Designing a minibinder for the RimO MTTase N-terminal domain

The target is the MTTase N-terminal domain of the ribosomal protein uS12 methylthiotransferase RimO from Leptospira interrogans serogroup Icterohaemorrhagiae serovar copenhageni.

Target sequence: KKFYITTLGCPKNIADSMSMHHSLLEEGFTPASLPEESDFHFINTCTFIQSATEETIQTILSAAQVKKQNHQKLVVVGCFAERYPDNIHSEIPEVDLFFGTGKYSQAGKILREKFP

Starting binder sequence: QRYENLSPEARREIREQLLAFIRDNSEEELIEFFRRMDYFFTVYPGVQLGGTTEYFYVLFTEYMNSL

Co-folded model of the target and the binder:
Amino acid sequence: KKFYITTLGCPKNIADSMSMHHSLLEEGFTPASLPEESDFHFINTCTFIQSATEETIQTILSAAQVKKQNHQKLVVVGCFAERYPDNIHSEIPEVDLFFGTGKYSQAGKILREKFP
Amino acid sequence: QRYENLSPEARREIREQLLAFIRDNSEEELIEFFRRMDYFFTVYPGVQLGGTTEYFYVLFTEYMNSL
Repeated sequence: KKFYITTLGCPKNIADSMSMHHSLLEEGFTPASLPEESDFHFINTCTFIQSATEETIQTILSAAQVKKQNHQKLVVVGCFAERYPDNIHSEIPEVDLFFGTGKYSQAGKILREKFP
Repeated sequence: QRYENLSPEARREIREQLLAFIRDNSEEELIEFFRRMDYFFTVYPGVQLGGTTEYFYVLFTEYMNSL
């Protein structure tokens, strides 16, 4: 029930990560000190600028290796999850949960629903 | 993972994002967002910045210090 949030991209993603962090605290989740110590590792993604898309892919692949070693759930949120759903489902099966833009303030409730 | 490894193109893209953000917001809005952002990334546990976001944060901090 610990979480960790990696934020990529533009100022909107920063604001969205703040909302997500608050939502998780409201539902009783606690932050981890390191990403590998979390039960849920969120990657808040951006695809609007090309350099953020490249960073997103590498960050997801790196987190996928870490989660295998530490019994974590990898949660990919934001515009990468919304824009490329087919790629996520077929090419990165290590991602346990995706949700797109517009649901950041509901992150805690979504986690409770999906991983009771 | 550090912003020092960003290409010149990536750095330019991030600068353009900052300039647009500055253009689209009042000085009061920028100060308030900066305070909330800075507190979030320096005080709250369980967060980290990717390289692109870290570079944005560094540039925005420099801008706010210049006011």

Nothing here is measured experimentally: all structures and effects on binding are computational predictions.

The first candidate carries R2P. Following this mutation, the binder is predicted to bind about as strongly as the starting design. Binder Arg2 lies in a loop at the N-terminus and makes no lasting contact with the target, and neither does Pro2. Binder Thr53 picks up a contact with target Leu8, without evident benefit. Proline restricts the backbone, but a chain end can probably absorb that. The starting design remains the incumbent, the best design so far, on which each new candidate is built and against which it is judged.

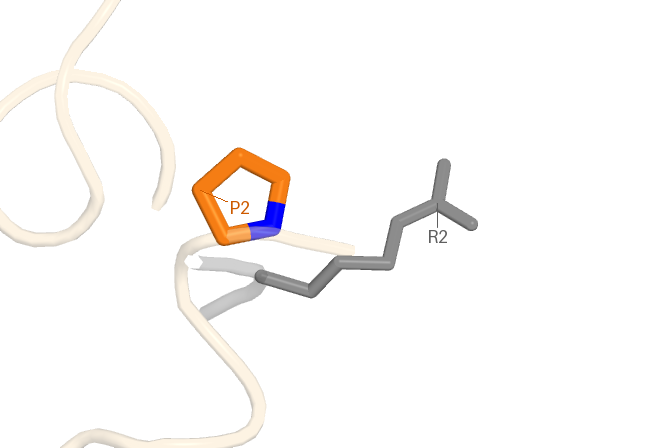
R2P, with the old side chain gray and the new one orange; target residues are blue in the close-ups, though none is near enough to appear here. Only one of the repeated predictions is pictured each time, with dashes for its possible hydrogen bonds; some don't hold up in repeat predictions, and the text doesn't count them.

The predicted outcome of F40R is a loss of binding. In the binder's second helix, Phe40 rests against Ser17, Met18 and His21 of a target helix, whereas Arg40 finds no stable partner. New contacts appear elsewhere, including binder Phe33 with target Lys12, but the binder's strand loses its hydrogen bonds from Val47 to target Tyr4 and from Gln48 to target Thr6. A flexible, charged side chain is probably a poor substitute for a broad nonpolar ring on this surface. Phe40 stays.

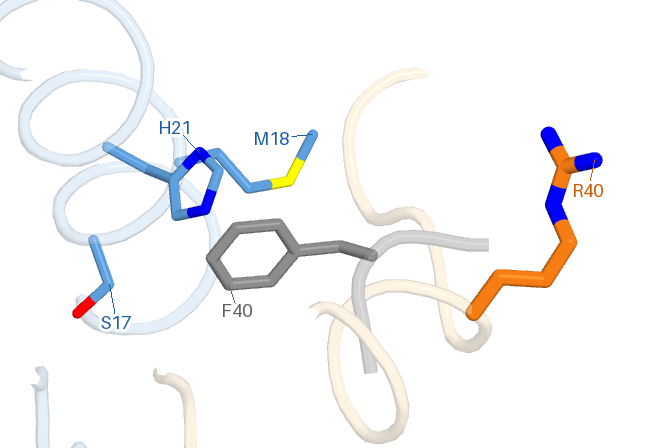
F40R beside target Ser17, Met18 and His21.

When F21I is set against the incumbent, the predicted advantage goes to the incumbent. Binder Phe21, in the first helix, lies against target Pro11. Ile21 still reaches that proline, but binder Glu13 loses its hydrogen bond to the backbone of target Ser51. Aromatic faces pair well with proline rings, and the shorter, branched isoleucine may seat the helix less well. The mutation is dropped.

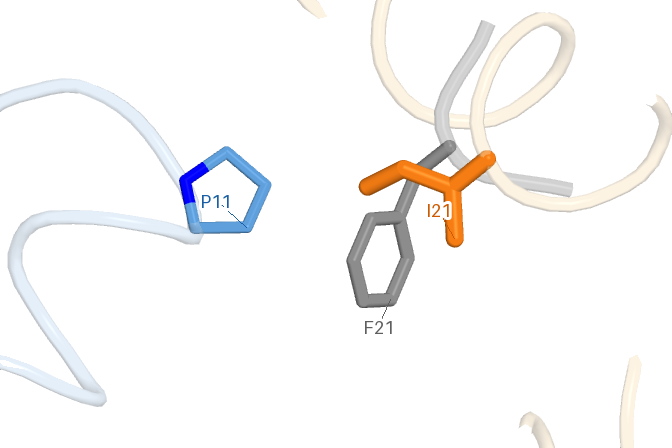
F21I beside target Pro11.

With P45V, the binder is expected to be far looser than the incumbent. Pro45, in the loop before the binder's strand, touches target Pro31 and forms a hydrogen bond through its backbone to target His21. The variant cannot be placed reliably on the target, so its contacts are unknown. One plausible reading is that the rigid proline holds the loop in a shape that suits the target, which valine cannot do despite its similar size. Pro45 is retained.

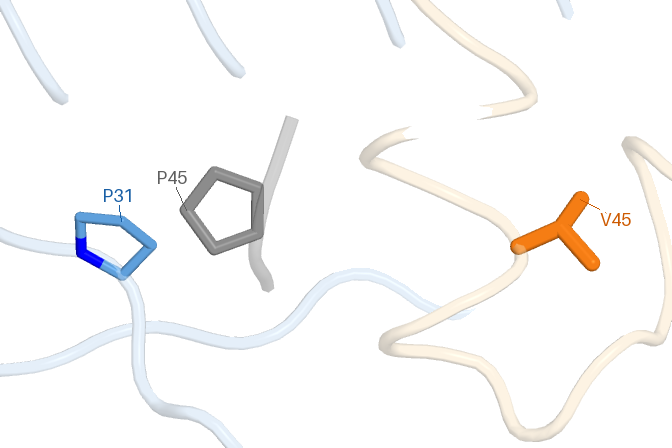
P45V laid onto the earlier design's pose, with target Pro31.

Following Y44L, the binder is predicted to bind the target more strongly. Binder Tyr44 sits in the same loop, against target His21, and Leu44 keeps that partner. The contacts alone therefore do not explain the gain. A smaller aliphatic side chain may fit beside the histidine more comfortably than a rigid ring bearing a hydroxyl. This candidate becomes the incumbent, and Leu44 is carried forward.

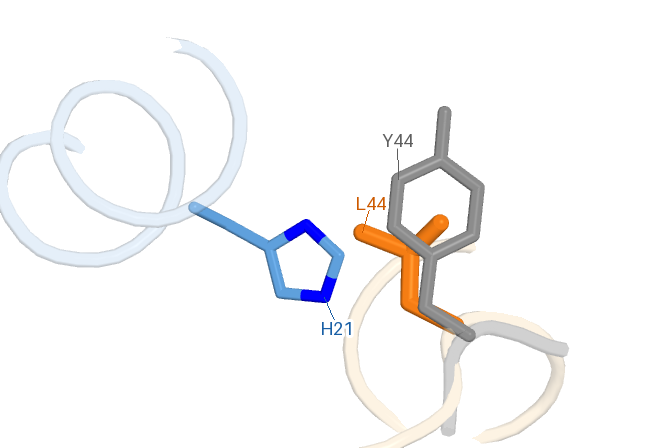
Y44L beside target His21.

The computed outcome of F34Y is essentially no change in binding. Position 34 is in the binder's second helix, and neither phenylalanine nor tyrosine there engages the target consistently. The mutation preserves the ring and adds only a hydroxyl, so it probably disturbs little within the binder either. A tie does not displace the incumbent, which keeps Phe34.

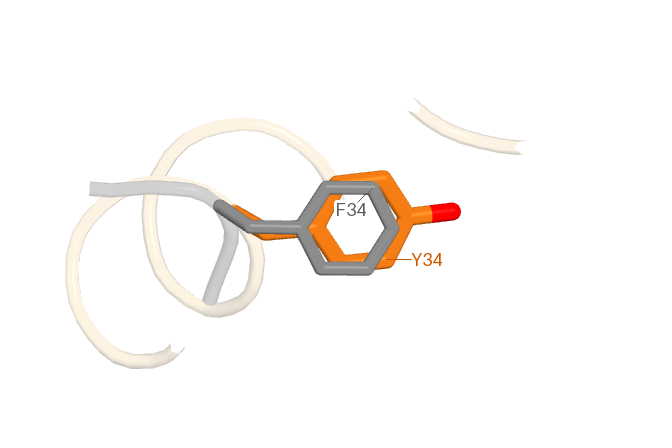
F34Y, with no target residue near enough to be drawn.

In the comparison of L44H with the incumbent, the prediction favors the incumbent by a wide margin. His44 in the binder's loop still meets target His21, as leucine does. Farther away, binder Thr52 loses touch with target Ala52, and binder Thr53 no longer nestles against target Thr7. A flat, polar imidazole may sit differently against His21 and shift the binder. Touching the same residue evidently does not ensure an equally good fit. Leu44 stays.

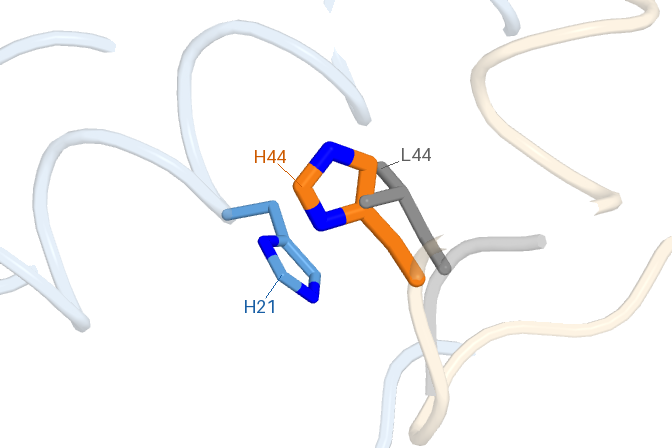
L44H beside target His21.

G46W gives a binder that is modelled as far looser than the incumbent. Binder Gly46, the loop residue just before the strand, makes a main-chain hydrogen bond with the main chain of target Ile5. No dependable bound arrangement emerges for the tryptophan variant. Glycine lets backbones approach closely and adopts angles that other residues find difficult, so a bulky indole probably either collides with the target or distorts the entry to the strand. Gly46 is kept.

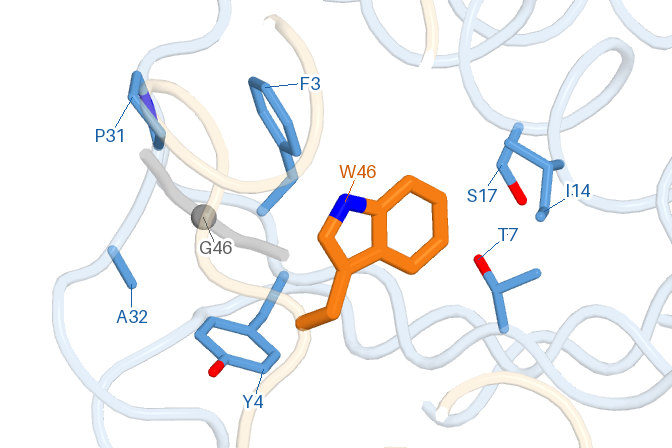
G46W laid onto the earlier design's pose, with target Phe3, Tyr4, Thr7, Ile14, Ser17, Pro31 and Ala32.

Following L44F, the binder is predicted to bind much more weakly. Binder Phe44 maintains the loop's contact with target His21, while binder Thr52 parts from target Ala52. Phenylalanine is nonpolar, so polarity alone cannot account for the results at this position. Tyrosine, histidine and phenylalanine all fall behind leucine, and all have flat rings. The simplest inference is that shape matters here, with a branched aliphatic group fitting best. The incumbent keeps Leu44.

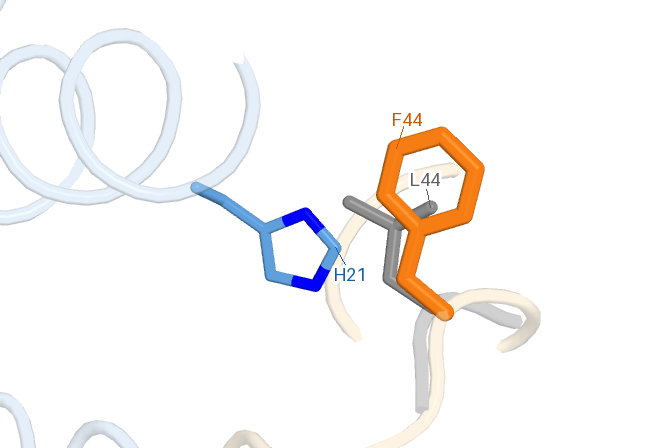
L44F beside target His21.

For F40L, the predicted outcome is weaker engagement of the target. In the incumbent, Phe40 of the second helix covers target Ser17 and Met18, whereas Leu40 touches target Ile14 and Met18. Binder Leu49 gains side-chain packing against target Thr7 as binder Thr53 loses it, and the hydrogen bond from the binder's Val47 backbone to target Tyr4 disappears. Since both arginine and leucine do worse, this site appears to need the breadth of the ring as well as its nonpolar character. Phe40 is retained.

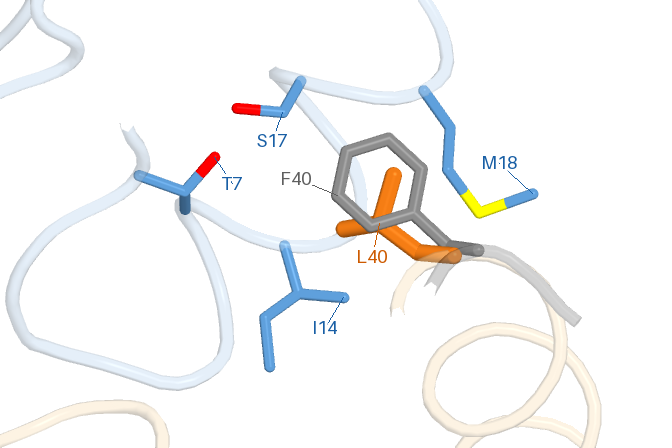
F40L with target Thr7, Ile14, Ser17 and Met18.

Set against the incumbent, L49M has a large predicted advantage. Position 49 lies in the binder's strand, and both leucine and methionine only graze target Thr7. The contacts change mainly along the binder's first helix. There Ala10 now lies against target Ser51 and hydrogen-bonds to it through the backbone, and binder Ile14 takes over from binder Gln17 against target Ile49. Binder Thr52, meanwhile, loses its contact with target Ala52.

The local contact does not explain so large an effect. Methionine is unbranched and flexible, and it may let the binder repack so that its first helix meets the target loop more closely. This candidate becomes the incumbent, carrying both Leu44 and Met49.

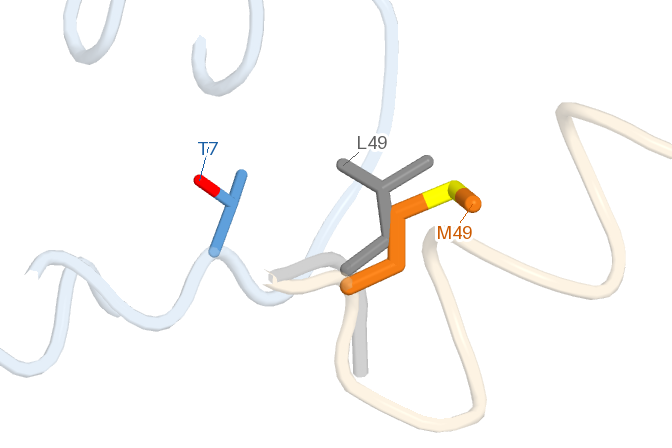
L49M beside target Thr7.

With L19D, the binder is expected to be on par with the incumbent. Position 19 belongs to the binder's first helix, but neither side chain has a persistent partner on the target. Replacing a hydrophobic residue with a charged one is usually costly at a buried site, so the tie suggests exposure to solvent. The mutation is not carried forward.

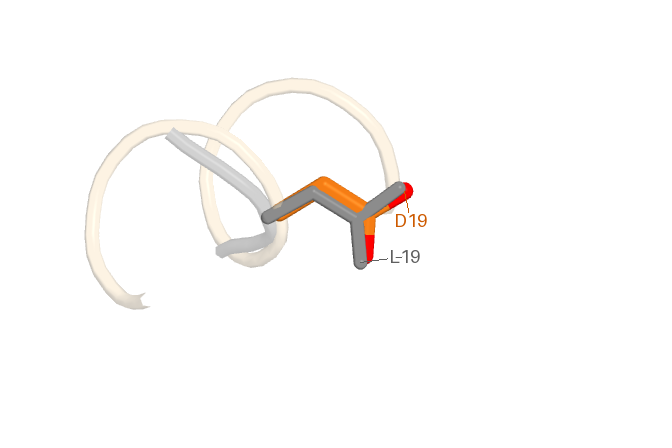
L19D, with no target residue close enough to show.

Following A10V, predicted binding is about as strong as before. In the binder's first helix, Ala10 touches target Ser51 and makes a backbone hydrogen bond to it. Val10 lacks that bond but spreads over both Ser51 and Ala52 of the target. The extra packing may roughly offset the lost polar interaction. Ala10 stays.

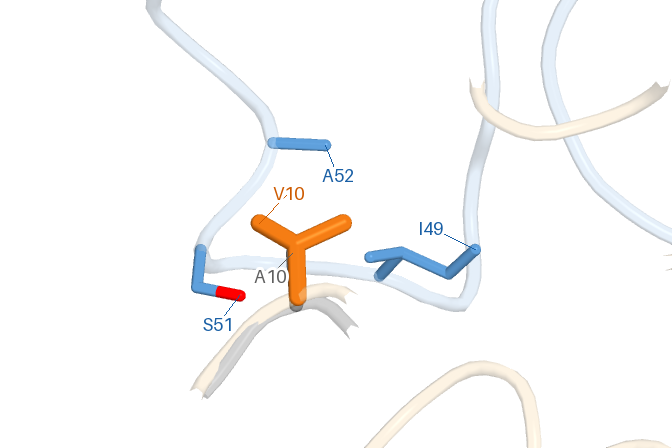
A10V with target Ile49, Ser51 and Ala52.

The modelled outcome of I14V is no appreciable change in binding. The binder's Ile14, in its first helix, reaches target Cys10 and Ile49, while the shorter Val14 reaches only Cys10. Valine preserves the branched, nonpolar character, and the contact from this position to Ile49 seems dispensable. That also cautions against crediting this particular contact for the gain from L49M. The incumbent keeps isoleucine.

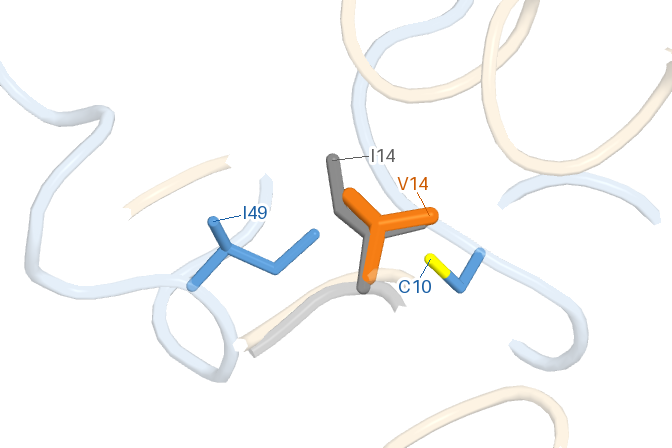
I14V with target Cys10 and Ile49.

L19E against the incumbent is a predicted tie. Like Leu19, Glu19 in the binder's first helix stays out of regular contact with the target. Glutamate generally suits a helix better than aspartate does, yet neither shifts the result, which supports the idea that this side chain points into solvent. Leu19 remains.

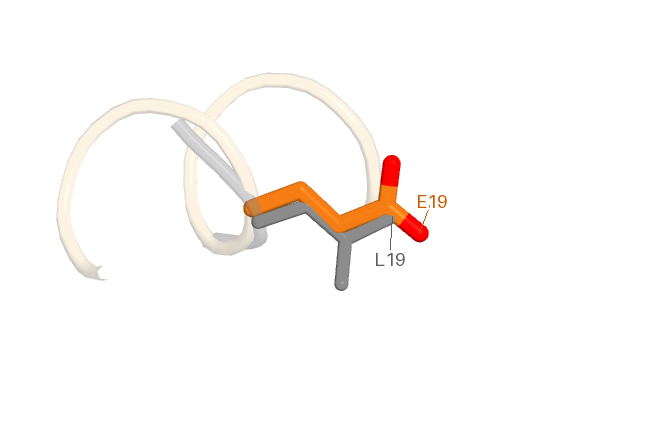
L19E, with no target residue within drawing distance.

With F56E, the binder is predicted to be looser than the incumbent. Phe56, in the binder's third helix, spans target Cys10, Pro11 and Ile14, and Glu56 retains only Pro11. The first helix is affected too: binder Ala10 loses its packing and hydrogen bond with target Ser51, and binder Ile14 leaves target Ile49. A carboxylate probably covers this nonpolar patch poorly and pays a price for shedding water beside it. Phe56 is kept.

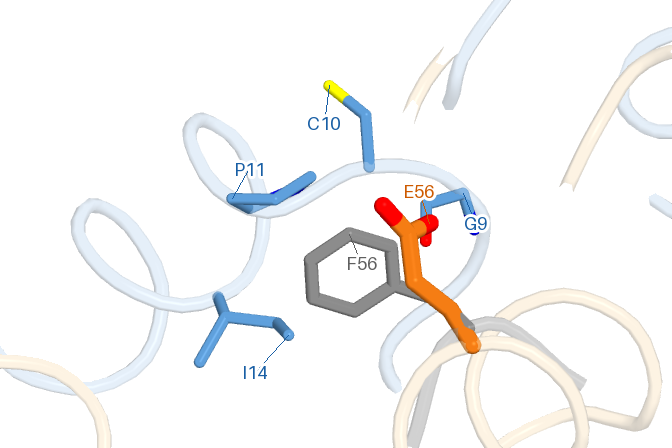
F56E with target Gly9, Cys10, Pro11 and Ile14.

Following Q48Y, the binder is expected to hold the target about as strongly as before. Gln48, in the binder's strand, lies across target Tyr4 and Thr6, hydrogen-bonds to Thr6, and pairs its backbone with those of target Ile5 and Thr7. Tyr48 preserves the packing and the backbone pairing but gives up the bond to Thr6. Elsewhere, binder Val47 loses its bond to target Tyr4 and binder Thr52 its contact with target Ile49, while binder Phe33 gains a contact with target Met18. The tolerance suggests that this position works largely through its backbone, and tyrosine is well suited to a strand. Gln48 stays.

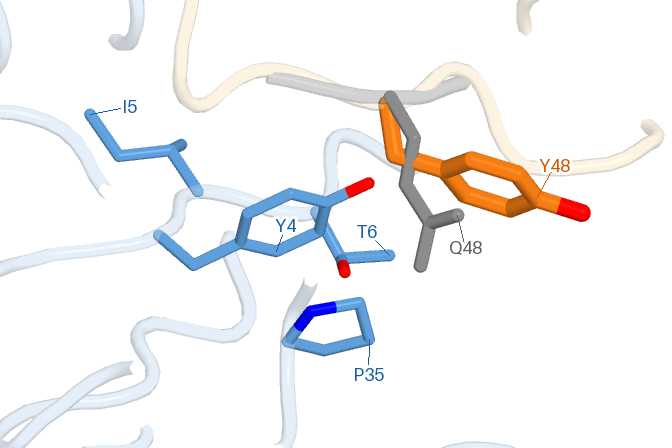
Q48Y with target Tyr4, Ile5, Thr6 and Pro35.

The predicted outcome of E27R is no real change in engagement. Neither Glu27 nor Arg27, in the binder's second helix, keeps up any contact with the target, which is probably why even a reversal of charge makes so little difference. The incumbent is unchanged.

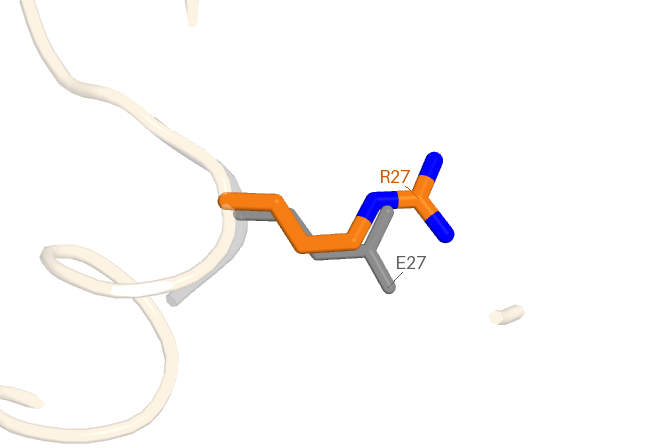
E27R, with no target residue near enough to appear.

The best design in this ranked series combines Y44L and L49M. It is predicted to bind far better than the starting design, and its interface is modelled with confidence.

Final binder sequence: QRYENLSPEARREIREQLLAFIRDNSEEELIEFFRRMDYFFTVLPGVQMGGTTEYFYVLFTEYMNSL

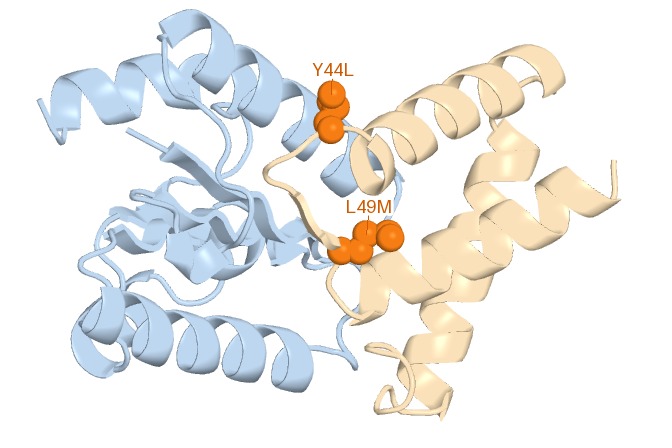
The whole final complex, with the target pale blue, the binder pale orange and the side chains that differ from the start as orange spheres.

Against this target, the predictions favor a binder that pairs its backbone with the target's strand and covers the neighboring helix with nonpolar side chains. Binder Gly46, Gln48 and Gly50 supply the main-chain hydrogen bonds to target Ile5 and Thr7. Binder Thr52 and Thr53 extend the polar network to the backbone of target Gly9, and Thr52 also bonds to target Glu55, although neither threonine is varied here. On the approach to the binder's strand, the favored residues are leucine at 44 against target His21, proline at 45 and glycine at 46. Within the strand, position 48 accepts glutamine or tyrosine, and position 49 strongly prefers methionine to leucine, possibly through its effect on the first helix.

Over the target helix, the predictions favor phenylalanine at binder position 21 against Pro11, at 40 against Ser17, Met18 and His21, and at 56 against Cys10, Pro11 and Ile14. Binder Phe33, Met37 and Phe41 complete the nonpolar cover of target Ile14, though their individual contributions are untested. Binder positions 10 and 14 both accept valine, and the mutations tried away from the interface, at 2, 19, 27 and 34, make little difference. The changes to avoid in the binder, by these predictions, are charged residues at 40 or 56, smaller aliphatic groups in place of the rings at 21 or 40, an aromatic ring at 44, the loss of proline at 45 and bulk at 46.